# Mutating an antibody Fv against adrenodoxin oxidoreductase

The target is a Rhabditida protein, possibly a single domain, identified as mitochondrial NADPH:adrenodoxin oxidoreductase by orthology to a C. elegans protein.

Target sequence: MFELNSERLSLYCNVCLGRDVTYDELCKDYDAVVLAYGARRQKRLQIPNIQSKNVFSGGDFVSWYNAVPNMKAPNLDSNRAVIIGVGNVALDCCRILLSANSDRIIKSDMPTDILEHLSKSRINHVTIIGRRGPL

Starting Fv: VH: QVKLVESGGGVVQPGRSLRLSCEASGFTFSDYFMHWVRQAPGKGLEWVAVISDLGDTTYYADSVKGRFTISRDNSKNTVFMQMDSLRAEDTAVYYCHRENDEDRGDGDYWGQGTLVTVSS VL: DIQMTQSPSTLSASVGDRVTITCRASQSIRNELAWYQQKAGKAPKLLIYKASTLQSGVPSRFSGSGSETDFTLTISSLQPDDVATYYCQQEYSNHDTFGQGTKVEIK

Backbone model:
Amino acid sequence: MFELNSERLSLYCNVCLGRDVTYDELCKDYDAVVLAYGARRQKRLQIPNIQSKNVFSGGDFVSWYNAVPNMKAPNLDSNRAVIIGVGNVALDCCRILLSANSDRIIKSDMPTDILEHLSKSRINHVTIIGRRGPL
Amino acid sequence: QVKLVESGGGVVQPGRSLRLSCEASGFTFSDYFMHWVRQAPGKGLEWVAVISDLGDTTYYADSVKGRFTISRDNSKNTVFMQMDSLRAEDTAVYYCHRENDEDRGDGDYWGQGTLVTVSS
Amino acid sequence: DIQMTQSPSTLSASVGDRVTITCRASQSIRNELAWYQQKAGKAPKLLIYKASTLQSGVPSRFSGSGSETDFTLTISSLQPDDVATYYCQQEYSNHDTFGQGTKVEIK
Repeated sequence: MFELNSERLSLYCNVCLGRDVTYDELCKDYDAVVLAYGARRQKRLQIPNIQSKNVFSGGDFVSWYNAVPNMKAPNLDSNRAVIIGVGNVALDCCRILLSANSDRIIKSDMPTDILEHLSKSRINHVTIIGRRGPL
Repeated sequence: QVKLVESGGGVVQPGRSLRLSCEASGFTFSDYFMHWVRQAPGKGLEWVAVISDLGDTTYYADSVKGRFTISRDNSKNTVFMQMDSLRAEDTAVYYCHRENDEDRGDGDYWGQGTLVTVSS
Repeated sequence: DIQMTQSPSTLSASVGDRVTITCRASQSIRNELAWYQQKAGKAPKLLIYKASTLQSGVPSRFSGSGSETDFTLTISSLQPDDVATYYCQQEYSNHDTFGQGTKVEIK
């Protein structure tokens, strides 16, 4: 098992959802669950109904902060998030969650309403779990 | 180089069974969902079944549900299809297919196909 | 199941012609549509995925467009190497249904 840990980020490679850890365990151990497993994989595995307040699609999160119309703002009033996946969507989600209150994001060209929502984020730790490394 | 090699096709009478195999190489087999797609002679493509990377989730076309079973052995890099209660309409070339990973765009791959003929 | 209807069934055109093939879904599939090319006696080959993204190694004369229910594959200048049957496939549901195919011939 490959690990990379810091104060705000933990990365666990060679960890497979359904083999090494269950969805129910992740929902119990983490306040927010981001599904960035791949659009087709997510759909086929029926993991889980995205209508839950503390579970959201990584793709929907990316679309939301890029101001795609009719996207629901995610619930960021939680402390510990887990991202399932290591692809580009997963890394984008991780970057935004870890820097939600940073000067870099505040000074970006994001719309004001998105910046206000991100500024209220309470996320203080992100764990990434994936079958492969982020390479 | 990704390679998929199907085997197990042949001529059988209606009501009999066959088991198809597809041996994979050149990629991390346990990371991919695998499919069977068939094509009757002179006809179009028909999706048949898919199996998840862990083998715990499967879906079947309505035309084969209850008669066909897709399975995999990740230690042998092999996907299988058990075909029971075969009918004349199951006559086709059966392709093993690795779907494209759309996040990476790493391409889809197909085997050469194996012919199943069901006739009396 | 989501039904995919292609038109035309057969298309004859001259080398250099612009060719369009259409695919209609029985319900919205957003952009989750792929186009395949199959030459006689060969396995299919992916041309386009996500409705409009060209697969690596596919000639730039191929392009895809559309969303929701109506999709188009375009060959900007038909070449002899493009004689094949073309299939659309929806990837939106868990039953990955194909269209019935469009055979492209040279006059």

Residues are numbered sequentially along each chain, not by an antibody scheme. Every structure and outcome here comes from computation, not from measurement.

The starting Fv sits against a basic surface. Heavy-chain Glu99 and light-chain Asp96 form salt bridges with target Arg40 and Arg44, while heavy-chain Phe33 rests on target Arg41, Arg44 and Leu45. In a target loop, Arg131 pairs with heavy-chain Asp53, and Arg132 with heavy-chain Asp31 and Asp101. Each mutant is built from, and compared with, the best design so far, called the template.

## 1. Heavy-chain Tyr59Val

With Tyr59Val in CDR-H2, predicted affinity falls. The tyrosine lies against target Arg44 and hydrogen-bonds to its backbone. Valine is shorter and has no hydroxyl, so it probably cannot do the same, though the mutant has no reliable pose to confirm this. Tyr59 stays.

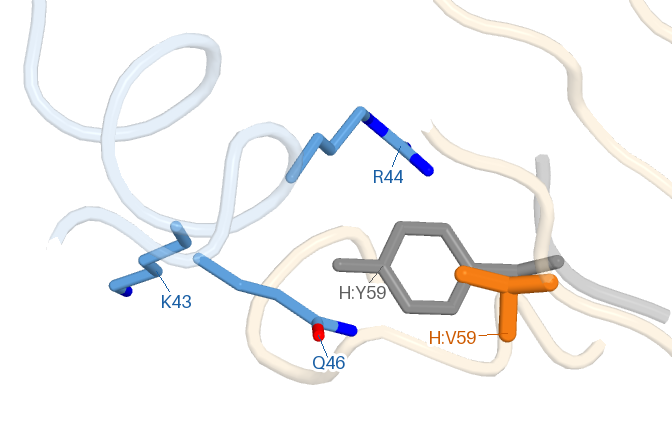
Heavy-chain Tyr59Val, with the old side chain gray, the new one orange, and target Lys43, Arg44 and Gln46 blue. Dashes in these pictures mark polar contacts in a single prediction; a bond that most other predictions lack is treated as absent in the text.

## 2. Heavy-chain Ser30Pro

Ser30Pro in CDR-H1 is predicted to boost binding. Serine makes no steady contact and proline only grazes target Arg132, so the contacts explain little. Proline restricts the backbone and may steady the loop. This mutant becomes the template.

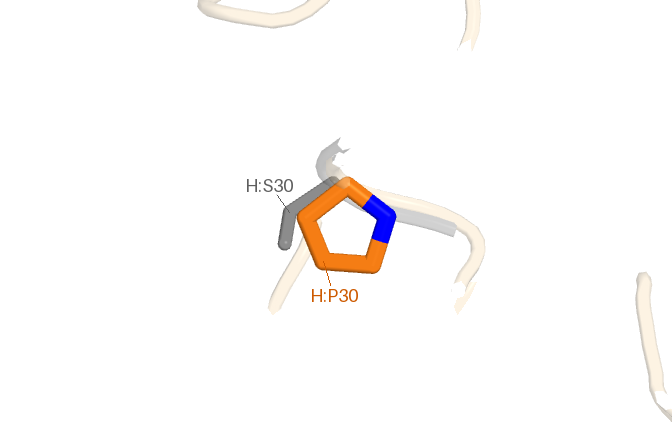
Heavy-chain Ser30Pro, with the old binder laid onto the new pose and no target residue near enough to draw.

## 3. Heavy-chain Phe33Asp/Arg104Phe with light-chain Glu91Gly

Combining heavy-chain Phe33Asp/Arg104Phe with light-chain Glu91Gly makes the Fv far less likely to bind, by the model. In the template, Phe33 covers target Arg41, Arg44 and Leu45, Arg104 brushes target Asn88, and Glu91 forms a salt bridge with target Arg40. The mutant cannot be placed with confidence and is dropped. Losing that salt bridge may contribute, but the three effects cannot be separated.

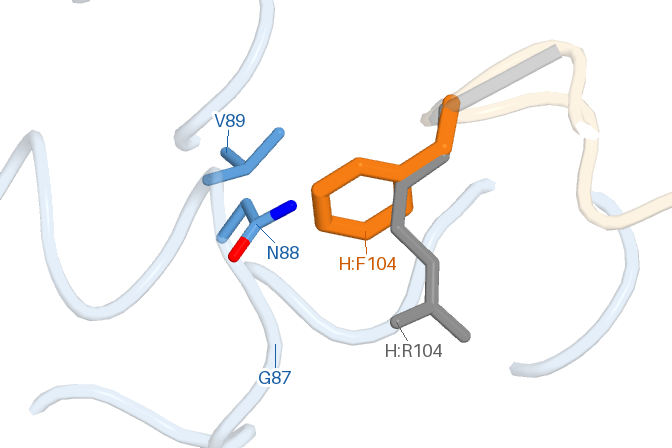
Heavy-chain Arg104Phe, laid onto the earlier design's pose, near target Gly87, Asn88 and Val89.

## 4. Heavy-chain Asp103Glu/Arg104Phe/Asp106Glu

The CDR-H3 mutant Asp103Glu/Arg104Phe/Asp106Glu is predicted to bind more tightly. Whereas Asp103 touches target Val89, Glu103 lies against target Tyr37 and Gly85, hydrogen-bonds to the Val86 backbone and pairs with Arg131. Phe104 settles on target Val86, Arg131 and Arg132. Position 106, previously without a steady contact, gains a salt bridge to target Arg132. Nearby, heavy-chain Glu102 gives up its salt bridge to target Arg40 and gains contacts with Gly38 and Ala39.

Glutamate reaches one methylene farther than aspartate, and phenylalanine offers arginines a flat face without a repelling charge. Both features plausibly help, though no single mutation can take the credit. All three enter the template.

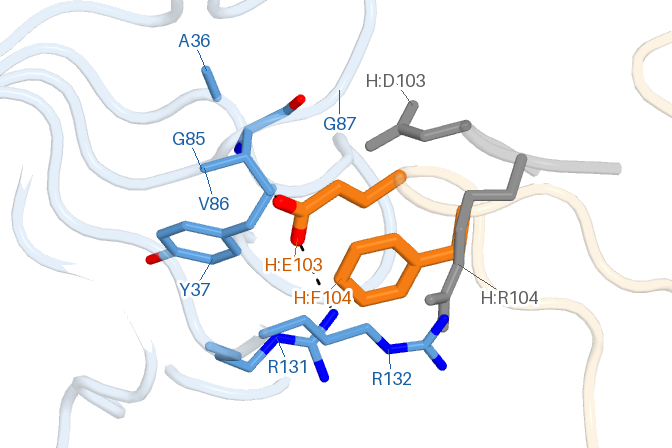
Heavy-chain Asp103Glu/Arg104Phe, with the old binder laid onto the new pose, among target residues including Tyr37, Val86, Arg131 and Arg132.

## 5. Heavy-chain Phe33Asn/Glu102Tyr

Predicted affinity falls sharply with Phe33Asn/Glu102Tyr. The template's Glu102 fits against target Gly38 and Arg40 and hydrogen-bonds to the backbone of Ala39 and Arg40, a site that may not admit a bulky tyrosine. Asparagine at 33 removes the ring without adding a charge. No dependable pose emerges to tell these explanations apart, and neither mutation is kept.

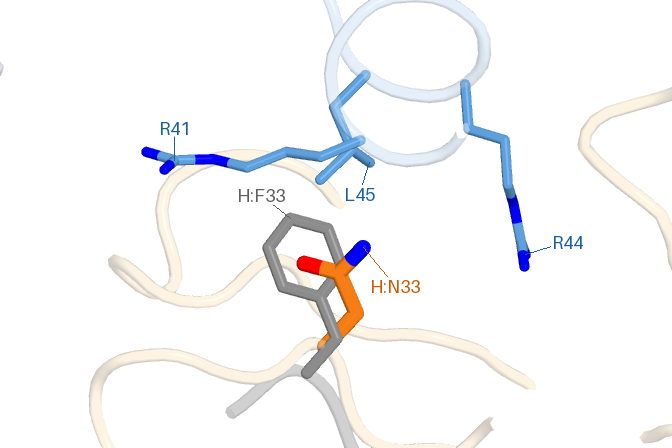
Heavy-chain Phe33Asn beside target Arg41, Arg44 and Leu45.

## 6. Heavy-chain Thr57Asn

Thr57Asn in CDR-H2 ranks about level with the template. Threonine skims target Arg44 and Leu45, while asparagine rests on Leu45. Exchanging these small polar residues seems to matter little, and Thr57 remains.

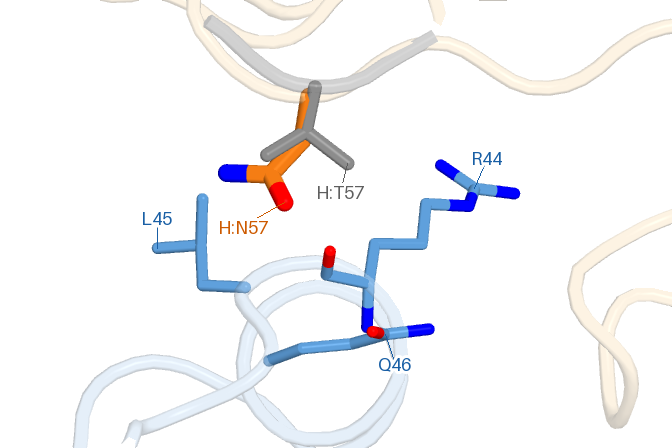
Heavy-chain Thr57Asn with target Arg44, Leu45 and Gln46.

## 7. Heavy-chain Phe33Asp/Leu54Ile/Phe104Arg

Phe33Asp/Leu54Ile/Phe104Arg is predicted to bind more weakly. Asp33 gains a salt bridge to target Arg44, while Ile54 keeps leucine's contact with target Gly18 but loses Arg19. Arg104 shifts toward target Gly133 and Leu135, placing its positive charge close to Arg132, and heavy-chain Glu103 loses its hydrogen bond to target Val86. Repulsion and lost contacts may outweigh the new pairing. The template is unchanged.

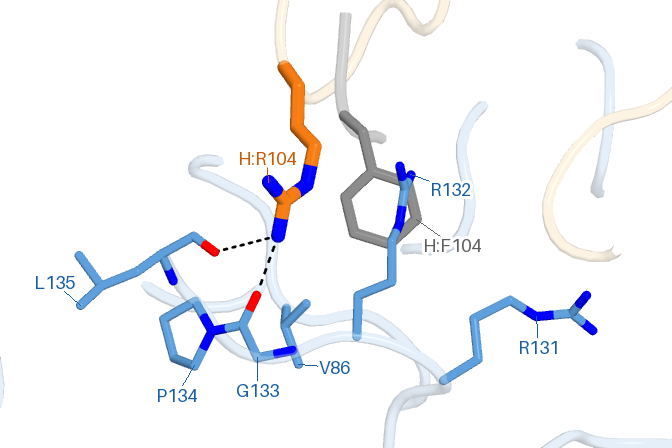
Heavy-chain Phe104Arg with target Val86 and the stretch from Arg131 to Leu135.

## 8. Heavy-chain Phe104Ser

On its own, Phe104Ser ranks far lower. The model finds no convincing placement for it, and serine is presumably too small to replace the ring's packing against target Val86, Arg131 and Arg132. Being uncharged is evidently not enough here, and Phe104 is retained.

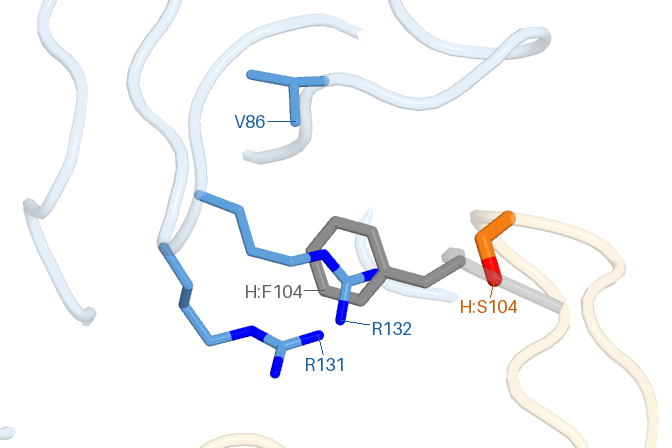
Heavy-chain Phe104Ser facing target Val86, Arg131 and Arg132.

## 9. Heavy-chain Pro30Ser/Asn100Leu

Predicted affinity rises with Pro30Ser/Asn100Leu. Neither residue at 30 holds a steady contact in this setting. Asn100 hydrogen-bonds through its backbone to target Arg40, whereas Leu100 hardly meets that residue, so the contacts do not account for the gain. Both mutations go forward, restoring the original serine at 30.

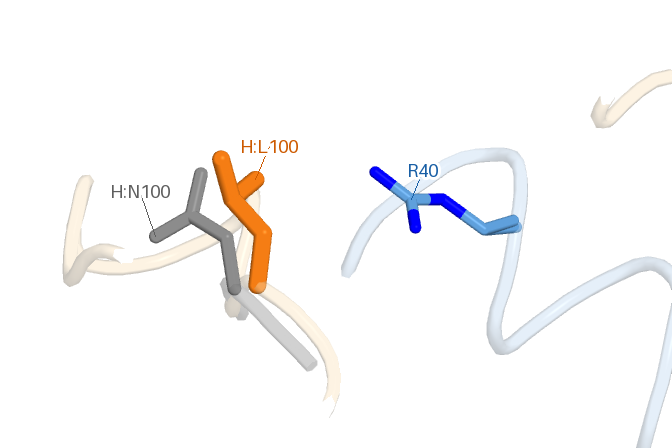
Heavy-chain Asn100Leu near target Arg40.

## 10. Heavy-chain Phe33Asp

Phe33Asp alone is predicted to boost binding. Aspartate loses the ring's contact with target Leu45 but still lies against Arg41 and Arg44, now forming salt bridges with both. Light-chain Arg30 also pairs with target Asp60, while several backbone hydrogen bonds are lost or rearranged.

A carboxylate appears to suit these two arginines better than a ring does, and Asp33 joins the template. Mutants 3 and 7 carry the same mutation, showing how companion mutations or a different background can mask a useful change.

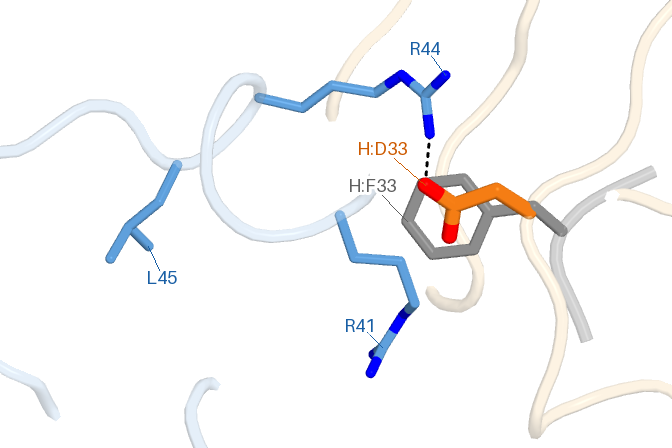
Heavy-chain Phe33Asp with target Arg41, Arg44 and Leu45.

## 11. Heavy-chain Asp31Tyr with light-chain Arg30Gly/Asp96Asn

Heavy-chain Asp31Tyr plus light-chain Arg30Gly/Asp96Asn is predicted to diminish binding. Tyr31 makes packing contacts and hydrogen bonds but forfeits the salt bridges to target Arg131 and Arg132. Gly30 loses target Asp60, and Asn96 replaces salt bridges to target Lys43 and Arg44 with a hydrogen bond to Arg44. Each mutation removes charge pairing, and new bridges elsewhere apparently fail to compensate. None is adopted.

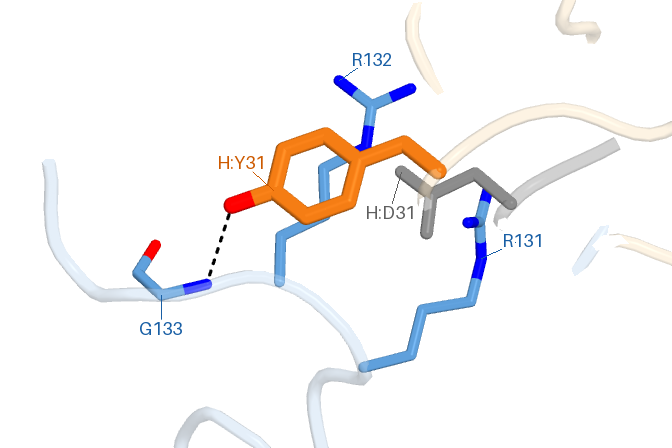
Heavy-chain Asp31Tyr beside target Arg131, Arg132 and Gly133.

## 12. Heavy-chain Thr57Asn

On the current template, Thr57Asn again leaves predicted affinity about the same. Threonine's glancing contact with target Arg44 becomes packing and a hydrogen bond to its backbone, while target Lys43 changes light-chain partners. The gains and losses may cancel, and the template keeps Thr57.

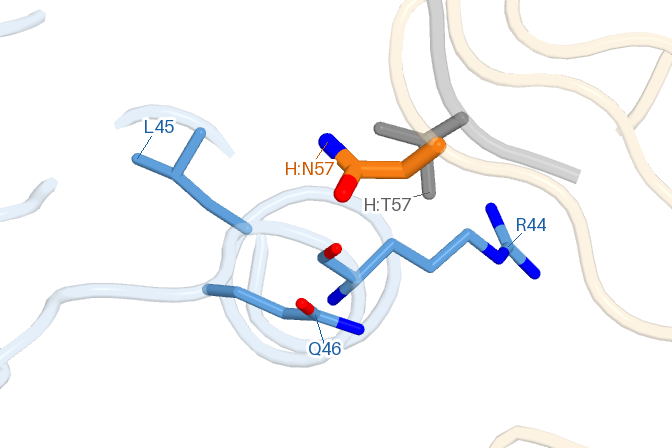
Heavy-chain Thr57Asn near target Arg44, Leu45 and Gln46.

## 13. Light-chain Ala34Leu

Ala34Leu in CDR-L1 ranks lower. Alanine just reaches target Arg40, whereas leucine has no steady contact, and light-chain Ser93 and Asp96 lose their bonds to target Lys43. The extra bulk may disturb neighboring loops, so Ala34 stays.

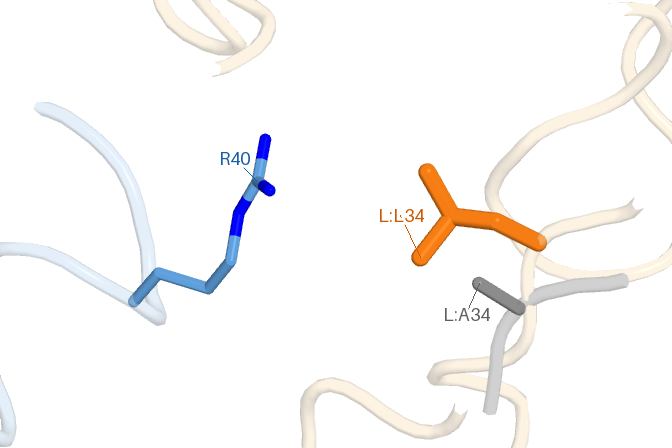
Light-chain Ala34Leu with target Arg40.

## 14. Heavy-chain Glu106Tyr

The Glu106Tyr mutant is predicted to bind far more weakly. The salt bridge to target Arg132 gives way to a faint contact with Leu135, and heavy-chain Asp101 and Glu103 both lose their bridges to target Arg131. This suggests that Glu106 helps hold the acidic loop against the arginine pair. It is retained.

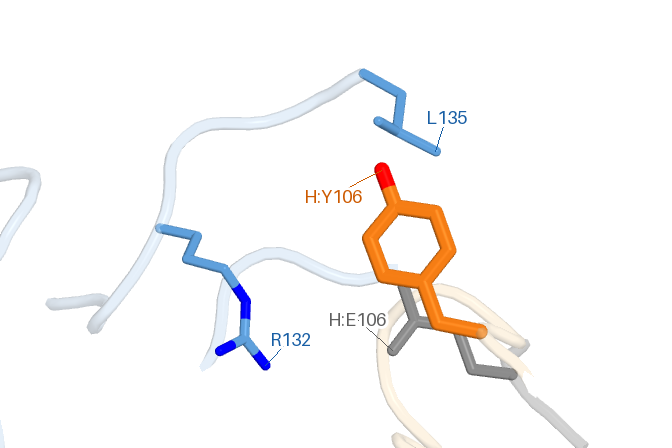
Heavy-chain Glu106Tyr near target Arg132 and Leu135.

## The final design

The best design is mutant 10, which ranks far higher than the start. It carries heavy-chain Phe33Asp/Asn100Leu/Asp103Glu/Arg104Phe/Asp106Glu with an unchanged light chain, and its interface is confidently predicted.

Final Fv: VH: QVKLVESGGGVVQPGRSLRLSCEASGFTFSDYDMHWVRQAPGKGLEWVAVISDLGDTTYYADSVKGRFTISRDNSKNTVFMQMDSLRAEDTAVYYCHRELDEEFGEGDYWGQGTLVTVSS VL: DIQMTQSPSTLSASVGDRVTITCRASQSIRNELAWYQQKAGKAPKLLIYKASTLQSGVPSRFSGSGSETDFTLTISSLQPDDVATYYCQQEYSNHDTFGQGTKVEIK

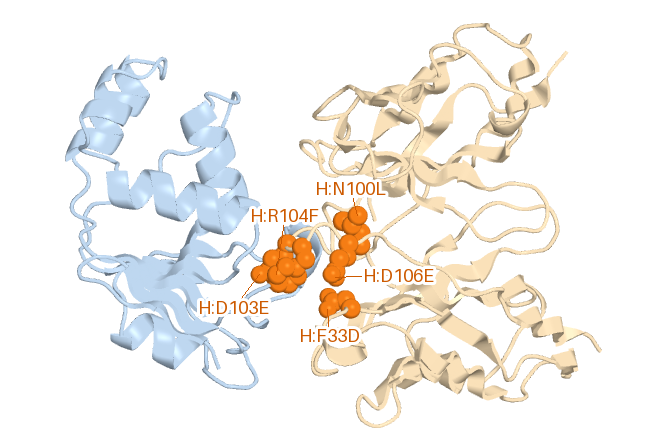
The final complex, with the target pale blue, the binder pale orange and side chains that differ from the start as orange spheres.

## What this target wants from a binder

The predictions favor acidic side chains facing two basic patches. Target Arg40, Arg41, Lys43 and Arg44 are met by heavy-chain Asp33, Asp53 and Glu99 and light-chain Glu91 and Asp96. Target Arg131 and Arg132 are met by heavy-chain Asp31, Asp101, Glu103 and Glu106.

They also favor aromatic packing at two heavy-chain positions: Phe104 against target Val86, Arg131 and Arg132, and Tyr59 against target Arg44.

Single mutations argue against shrinking either aromatic residue, replacing heavy-chain Glu106 with tyrosine, or enlarging light-chain Ala34. Combined mutations warn, less conclusively, against a positive charge at heavy-chain 104 and against removing the acids at heavy-chain 31 and 102 or light-chain 91 and 96.